The starting design is an antibody Fv, a heavy and a light variable domain, modelled against a lysozyme inhibitor. It sits on the target's strands and neighbouring loops, with all three heavy-chain CDR loops engaged and light-chain CDR-L3 alongside. The structures, and every gain, loss or tie described here, are computational estimates rather than measurements.

Target sequence: MKKTALALALFTLPVYANTHVYECEMSVAEVKNDEICNVVKANYGAMIVDSGEQFYVVRDDRVLSSPYLTRRNGKLSGVGEDKFVYDKSGDVYGVHAKNASYLFDDCKEVG

Starting design: VH: QVQLVQSGAEVVKPGASVKVSCKASGYNFKFSTIHWVRQAPGQGLEWIGSIIVYYVTANYAQKFQGRATLTVDTSISTAYMELSRLRSDDTAVYYCTREPLLQPGRLDVWGKGTTVTVSS VL: DIVMTQTPLSLSVTPGQPASISCKSSQSLLDSNGDNMLSWYLQKPGQSPQSLIYKASNRDSGVPDRFSGSGSGTDFTLKISRVEAEDVGVYYCGQNFEFPVTFGSGTKVEIK

Backbone model:
Amino acid sequence: MKKTALALALFTLPVYANTHVYECEMSVAEVKNDEICNVVKANYGAMIVDSGEQFYVVRDDRVLSSPYLTRRNGKLSGVGEDKFVYDKSGDVYGVHAKNASYLFDDCKEVG
Amino acid sequence: QVQLVQSGAEVVKPGASVKVSCKASGYNFKFSTIHWVRQAPGQGLEWIGSIIVYYVTANYAQKFQGRATLTVDTSISTAYMELSRLRSDDTAVYYCTREPLLQPGRLDVWGKGTTVTVSS
Amino acid sequence: DIVMTQTPLSLSVTPGQPASISCKSSQSLLDSNGDNMLSWYLQKPGQSPQSLIYKASNRDSGVPDRFSGSGSGTDFTLKISRVEAEDVGVYYCGQNFEFPVTFGSGTKVEIK
């Protein structure tokens, strides 16, 4: 299922020479008063397509695109049109909404 | 309540190393940056470096590059600062302070400090 | 490195009177999100620093409303509308716009 969804996403996304594709563990943490709290859901899977200054989350035939990210204080981050904060450092990623943070780690390169 | 509890005072000789601990409680340690700041006697505040816990990404002031090492142990919610090749002008109070991951620039909670005295 | 210049270096205030502390940065602290990445801290005698103001004008938790921060870009001010005995200590401005994090030299506030 995940590998099939990844193949479809690659055909519909810009592919750059330095693109890395990961299979990551996804977890969801609650956000209260702009503070990330407890993880409430874990052990999900997601694909991350990382083009360097931008990344894409691929899950269940859906693609969520980060904005172009800028380096500030030791990580790449940016605020999307959806008002979500997107950040990454190395092969660890976060997508932070008002009430939930989506966290991607234990990433393994595919292929 | 959010707290940062630091290890006790150290007296060390020139040329030695020191490792100061900073144990966090009252919040999810993983989702913060821990900054280390020192204050020599009668002096102001000097930033040493920071570590973004979730990403395990450390950054250092150039003055401390190669001498300071910042690490974390998330299983015990503890950050560490190790400073090597100590000199008498490293005598200072060393503070840890947290920056919540989603509130950049807000160093809202400070440890009480760890006095490090470098004495021959 | 961003240089933070505080004035005055010391301030002696009659209780109940206002106080004002200036902080100037060697470059703009306004980030791409429109936030001025400037904070104010108070270090009371024998204590660690405590946060007063973040992002130029936001009071941190538990900070009395007699403290206010203002300014943008390179010029910032901390005001205390009525100085109380508990406000004695050294005030620092600090920037989190870029690494290394840098601080002003401090302003010592005393009661006369």

Numbering runs sequentially along each chain, not by an antibody scheme. In CDR-H1, heavy Phe31 rests on target Ile36 and Leu103, heavy Lys30 pairs with target Asp105, and heavy Asn28 hydrogen-bonds to the backbone of target Cys37. In CDR-H2, heavy Tyr54 and Tyr55 cover the area around target Val92. In CDR-H3, heavy Arg98 pairs with target Glu35, while heavy Leu102 and Gln103 meet target Asp34. Light Asn96, Phe97 and Phe99 hold target Arg72 and Asn73.

Each variant is built on and compared with the reference, the best design so far.

## Variant 1: heavy 30 and 55, light 101

Heavy Lys30Arg, heavy Tyr55Phe and light Val101Phe together are predicted to help binding. Heavy Arg30 keeps the salt bridge to target Asp105. Heavy Phe55 still lies against target Lys75, Asp87, Lys88, Ser89 and Val92, but has no hydroxyl to bond with Asp87. Light Phe101 now grazes target Asn73, while light Asn96 loses its backbone hydrogen bond there. These contacts don't single out a cause. All three mutations enter the reference.

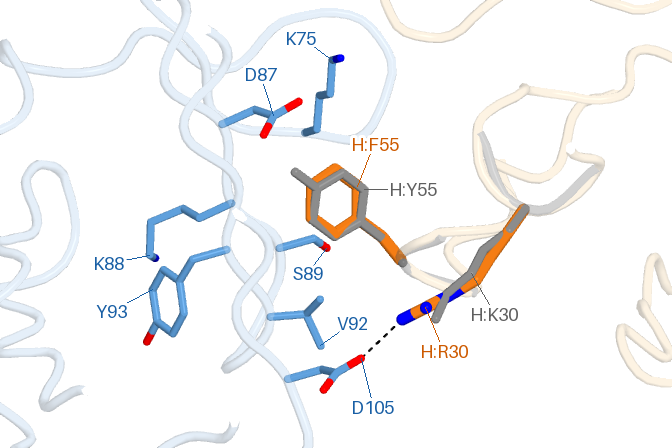
Heavy Tyr55Phe and Lys30Arg near target Lys75, Asp87, Val92 and Asp105, with old side chains gray, new ones orange and target residues blue. In every panel, a dashed line is a polar contact in that particular model; the text follows the consensus of the predictions, so the two can differ.

## Variant 2: heavy 55, light 96

With heavy Phe55Leu and light Asn96Asp, predicted affinity is far lower than the reference's. The leucine no longer covers target Asp87, and the aspartate loses a faint contact with target Asn73. Neighbouring heavy Tyr54 also lets go of target Val92 and Tyr93. A branched side chain may support this loop less well than a flat ring, though either mutation could be responsible.

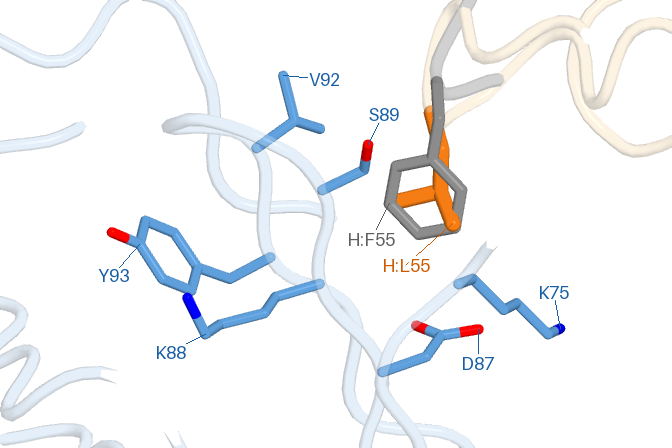
Heavy Phe55Leu beside target Lys75, Asp87 and Val92.

## Variant 3: heavy 52 and 59, light 33

The modelled complex suggests that heavy Ile52Gln, heavy Asn59Thr and light Asn33Asp greatly loosen binding. Heavy Ile52 lay against target Gly74 and Lys75, and glutamine trades that packing for a hydrogen bond to the Gly74 backbone. The other two positions lose glancing contacts, and heavy Tyr54 and Thr57 lose bonds to target Phe104 and Ser89, respectively. The new polar contact may not repay the disturbance to CDR-H2.

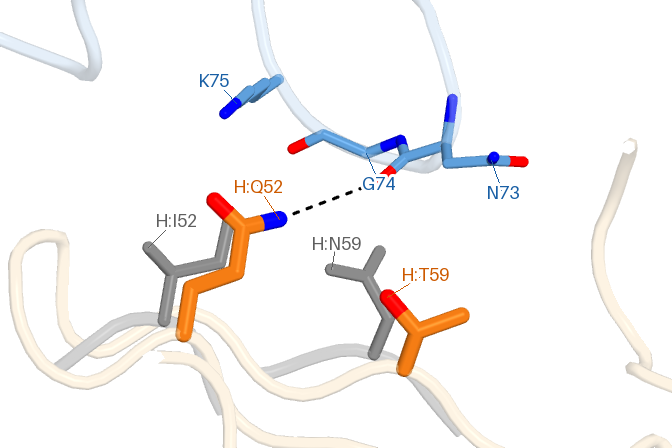
Heavy Ile52Gln and Asn59Thr beside target Asn73, Gly74 and Lys75.

## Variant 4: heavy 55

Evaluated alone, heavy Phe55Tyr hurts predicted binding. The ring keeps the same neighbours and regains its hydrogen bond to target Asp87. One plausible explanation is that stripping water from the hydroxyl and the carboxylate costs more than their bond returns. This reversal supports a role for heavy Phe55 in the first variant's gain.

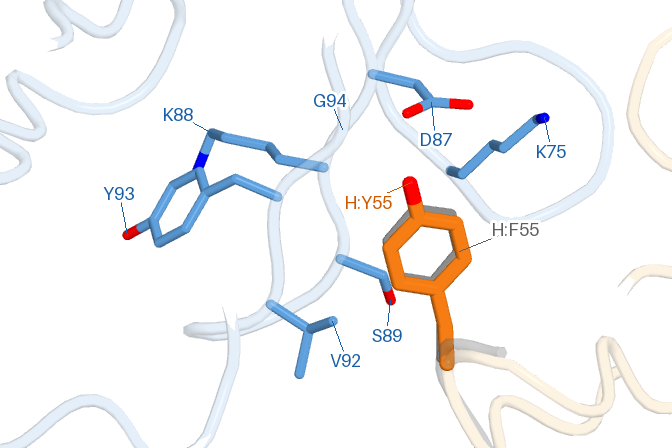
Heavy Phe55Tyr among target Lys75, Asp87, Ser89 and Val92.

## Variant 5: heavy 31, light 99 and 101

Computed affinity falls sharply with heavy Phe31Tyr, light Phe99Ala and light Phe101Val. Heavy Tyr31 reaches further, to target Ala29 and Val39, but nearby heavy Asn28 and Arg30 lose their links to target Cys37 and Asp105. Light Ala99 keeps the backbone bond to target Asn73 but has no ring to lay against it, and light Val101 is out of contact. Both chains may contribute to the loss.

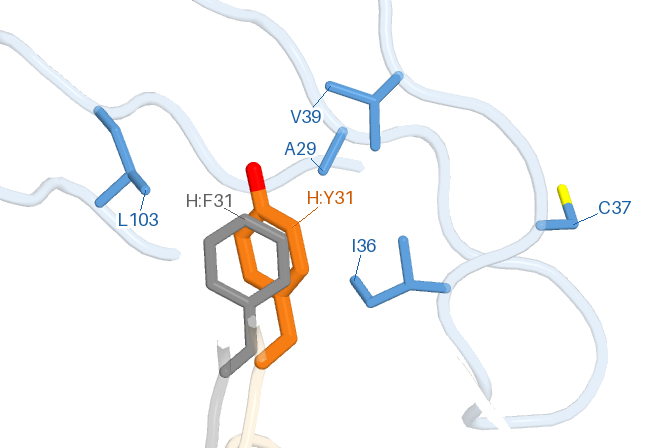
Heavy Phe31Tyr near target Ala29, Ile36, Val39 and Leu103.

## Variant 6: light 99

The model suggests that light Phe99Tyr tightens binding. Both residues lean on target Asn73 and form a backbone hydrogen bond with it, while heavy Leu102 loses its packing against target Asp34. The contacts don't explain the gain, although a hydroxyl may suit this polar loop. Light Tyr99 joins the reference.

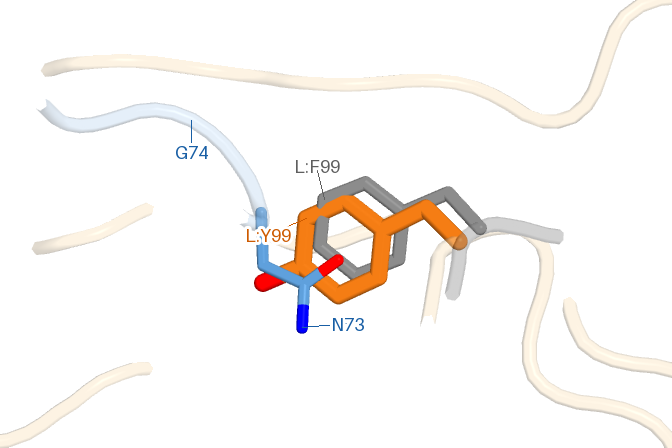
Light Phe99Tyr beside target Asn73 and Gly74.

## Variant 7: heavy 31, light 99

Heavy Phe31Tyr with light Tyr99Phe is predicted to hurt binding badly. The light mutation undoes the previous gain. Heavy Tyr31 again reaches target Val39, and heavy Asn28 again loses its bond to target Cys37. The size of the drop suggests that the added hydroxyl also costs something at this hydrophobic patch.

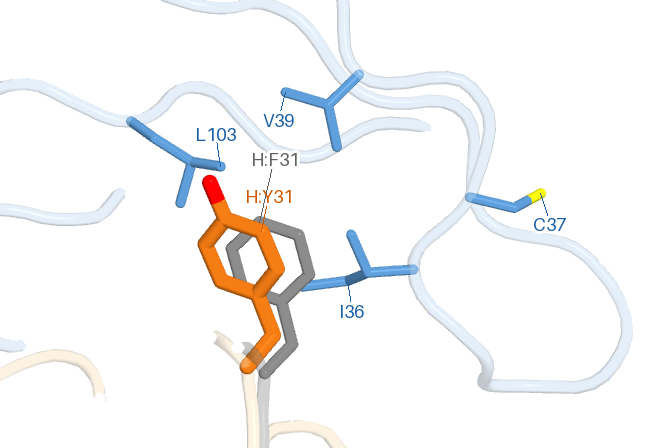
Heavy Phe31Tyr near target Ile36, Cys37, Val39 and Leu103.

## Variant 8: light 30

The light Leu30Val variant's predicted affinity is about the same as the reference's. Neither side chain makes lasting contact with the target, which fits the lack of effect. The reference keeps leucine.

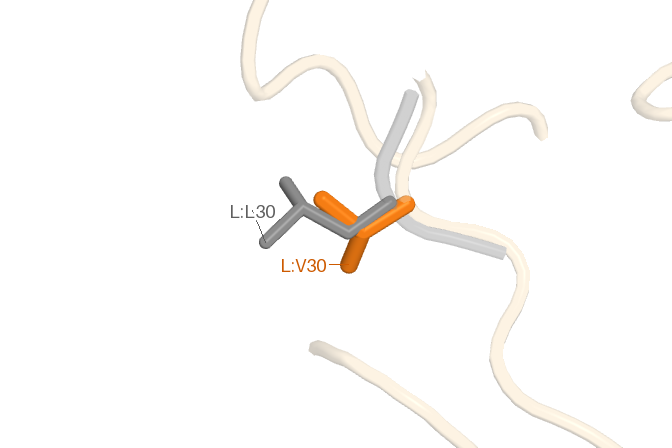
Light Leu30Val, with no target residue close enough to draw.

## Variant 9: heavy 30 and 55

In the modelled complex, heavy Arg30Lys and Phe55Tyr loosen binding. The shorter lysine loses the salt bridge to target Asp105, although it made one in the starting design. Heavy Tyr55 bonds to target Asp87 again, but heavy Tyr54 loses its bonds to the backbone of target Tyr93 and Phe104. The tyrosine substitution alone could account for the decline.

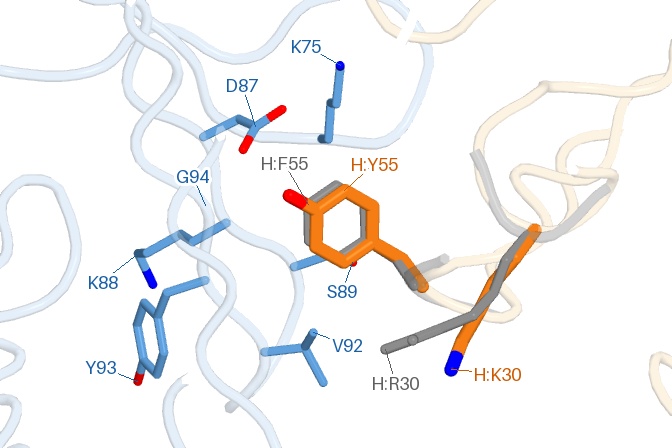
Heavy Phe55Tyr and Arg30Lys, with target Lys75, Asp87 and Tyr93.

## Variant 10: light 99

Light Tyr99Arg is computed to hurt binding severely. Tyrosine rested on target Asn73, but the variant cannot be placed reliably, so its contacts are unknown. Losing the ring and adding positive charge near target Arg72 are both possible causes.

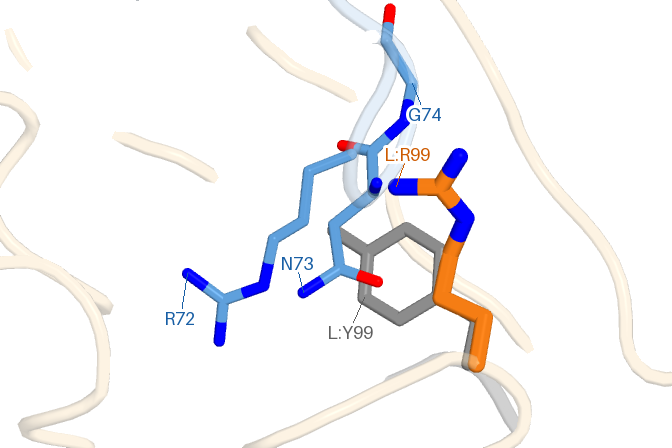
Light Tyr99Arg laid onto the reference's pose, near target Arg72, Asn73 and Gly74.

## Variant 11: heavy 101, light 97

Expected affinity is much lower with heavy Leu101Lys and light Phe97Tyr. Heavy Leu101 only brushed target Ile36, Lys75, Asp87 and His96. Lysine presses against His96 and forms a salt bridge with Asp87, but brings its charge close to target Lys75, where repulsion may offset the attraction. Light Tyr97 also loses a backbone bond to target Asn73, so the cause stays open.

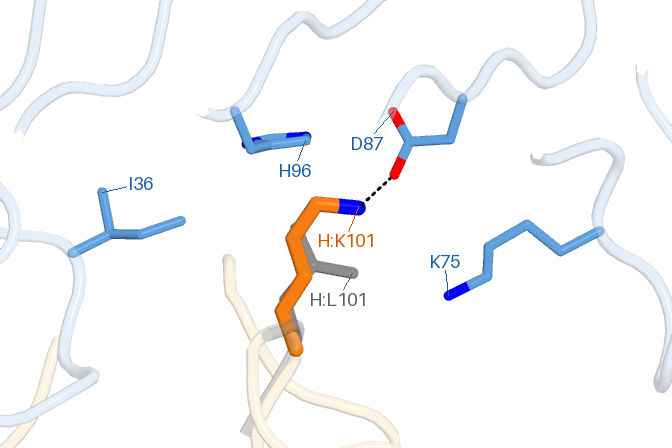
Heavy Leu101Lys among target Ile36, Lys75, Asp87 and His96.

## Variant 12: heavy 54

Modelling suggests that heavy Tyr54Leu loosens binding. Leucine still touches target Val92, but gives up target Leu103 and the hydrogen bonds to the backbone of target Tyr93 and Phe104. Tyrosine's reach and hydroxyl both appear useful here, even though the next position favors a ring without one.

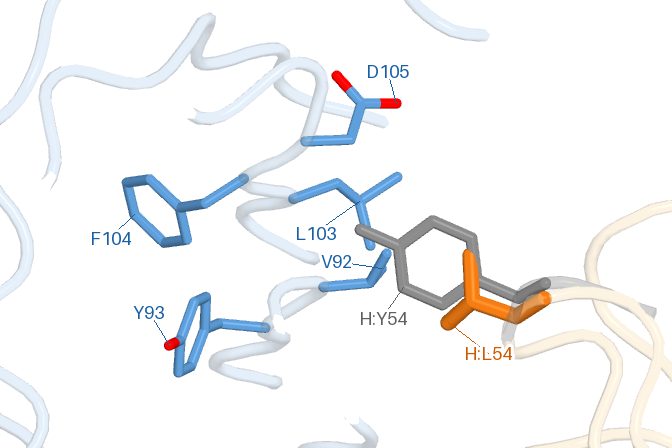
Heavy Tyr54Leu beside target Val92, Tyr93, Leu103 and Phe104.

## Variant 13: heavy 30, 31 and 52

Together, heavy Arg30Lys, Phe31Ile and Ile52Thr hurt predicted binding greatly. The old residues engaged target Asp105, the Ile36 and Leu103 patch, and Gly74 and Lys75, respectively. Shrinking all three may remove too much support, but no dependable binding arrangement emerges to check that against.

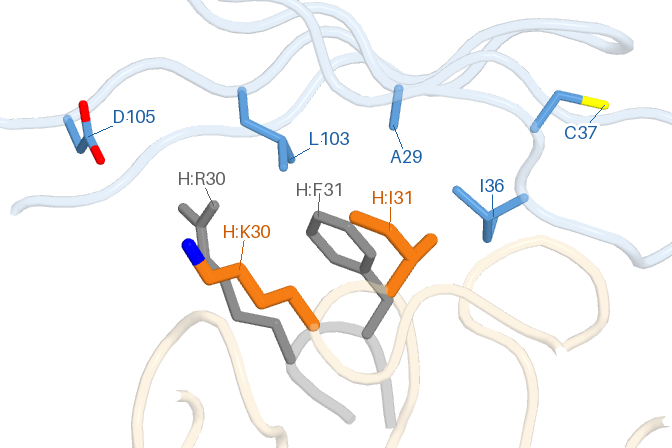
Heavy Phe31Ile and Arg30Lys, with target Ile36, Leu103 and Asp105.

## Variant 14: heavy 55, light 101

The variant with heavy Phe55Asn and light Phe101Tyr has far lower computed affinity. Asparagine replaces the ring's broad packing with hydrogen bonding to target Ser89, while light Tyr101 still only skims target Asn73. Elsewhere, heavy Asp108 comes close to the like charge of target Glu35. Losing the ring is a likely cause, though it is not isolated.

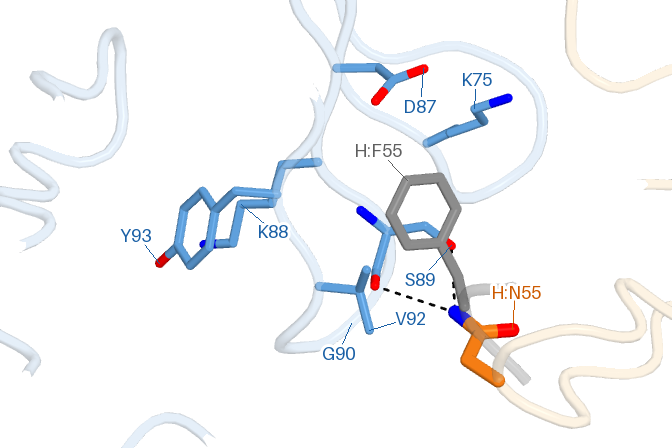
Heavy Phe55Asn near target Asp87, Ser89 and Val92.

## Variant 15: heavy 55

The modelled complex indicates that heavy Phe55Tyr, now alongside light Tyr99, loosens binding again. The bond to target Asp87 returns, and light Phe97 loses its backbone bond to target Asn73. The preference for phenylalanine thus holds in both backgrounds.

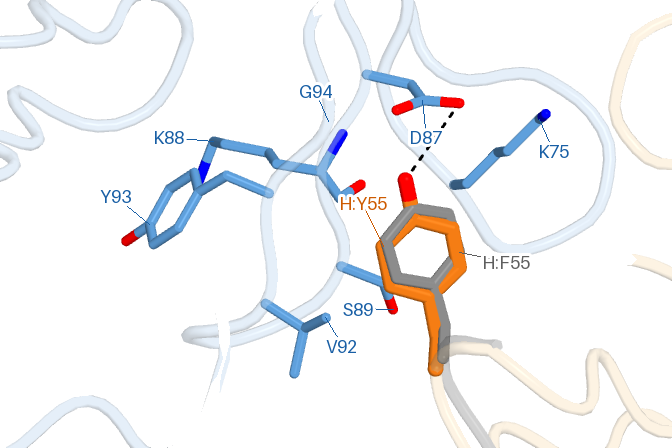
Heavy Phe55Tyr beside target Lys75, Asp87, Lys88 and Ser89.

## Variant 16: heavy 101, light 31 and 99

Heavy Leu101Met, light Asp31Tyr and light Tyr99Asp are predicted to hurt binding heavily. The model finds no trustworthy placement, so there are no new contacts to read. Of the replaced residues, only light Tyr99 had a firm hold on the target, making its loss a reasonable but unproven suspect.

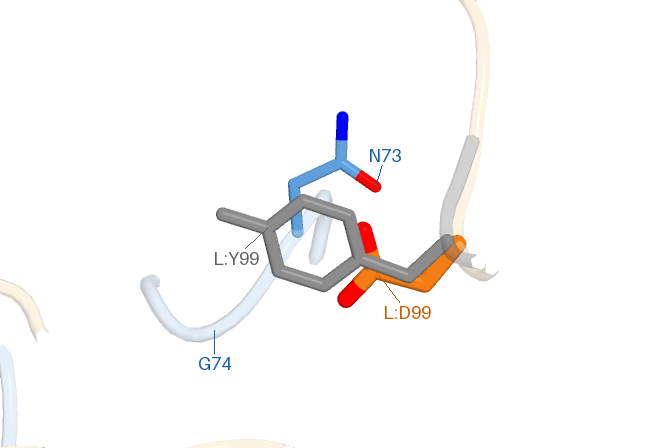
Light Tyr99Asp laid onto the reference's pose, near target Asn73 and Gly74.

## Variant 17: heavy 101, light 33

With heavy Leu101His and light Asn33Gln, predicted affinity is higher than the reference's. Where leucine made only glancing contact, histidine settles against target Ile36 and hydrogen-bonds to target Asp87. Being largely uncharged, it may avoid the repulsion that lysine risked near target Lys75. Light Gln33, like asparagine, just grazes target Val79. The contacts point toward histidine, but neither mutation is tested alone. Both are kept.

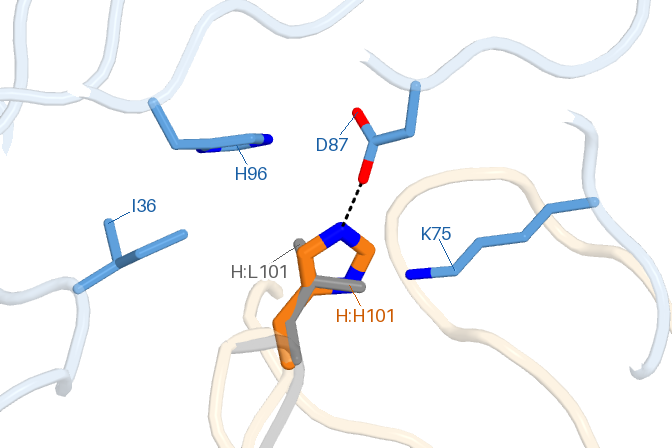
Heavy Leu101His among target Ile36, Lys75, Asp87 and His96.

## What this target wants

Variant 17 is the best design overall, with predicted binding far better than the start's. It carries heavy Lys30Arg, Tyr55Phe and Leu101His, and light Asn33Gln, Phe99Tyr and Val101Phe.

Final design: VH: QVQLVQSGAEVVKPGASVKVSCKASGYNFRFSTIHWVRQAPGQGLEWIGSIIVYFVTANYAQKFQGRATLTVDTSISTAYMELSRLRSDDTAVYYCTREPHLQPGRLDVWGKGTTVTVSS VL: DIVMTQTPLSLSVTPGQPASISCKSSQSLLDSQGDNMLSWYLQKPGQSPQSLIYKASNRDSGVPDRFSGSGSGTDFTLKISRVEAEDVGVYYCGQNFEYPFTFGSGTKVEIK

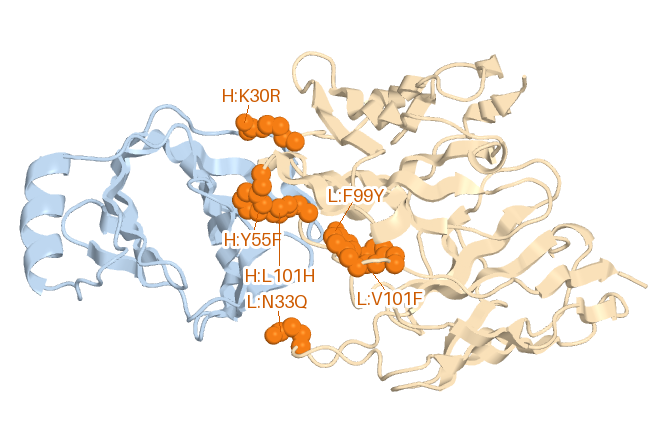
The whole final complex, with the target pale blue, the binder pale orange and side chains that differ from the start as orange spheres.

The predictions favor an interface built on aromatic rings, with hydroxyls chosen position by position. The clearest evidence supports tyrosine at heavy 54 to reach the target's backbone, phenylalanine at heavy 55 to cover the patch around target Asp87, and tyrosine at light 99 against target Asn73.

Combined mutations suggest, less firmly, phenylalanine at heavy 31 on target Ile36 and Leu103, isoleucine at heavy 52 on target Gly74 and Lys75, and histidine at heavy 101 between target Ile36 and Asp87. Heavy Thr57, Arg98, Leu102 and Gln103 complete the interface but are never varied, and light Phe97, which holds target Arg72 and Asn73, is never varied alone. Heavy Arg30, light Gln33 and light Phe101 have no demonstrated benefit of their own.

The predictions argue against removing the rings at heavy 54, heavy 55 or light 99, against a hydroxyl at heavy 55 and probably heavy 31, and tentatively against positive charge beside target Lys75. They favor new hydrogen bonds where packing improves too, and not where packing is given up to make them.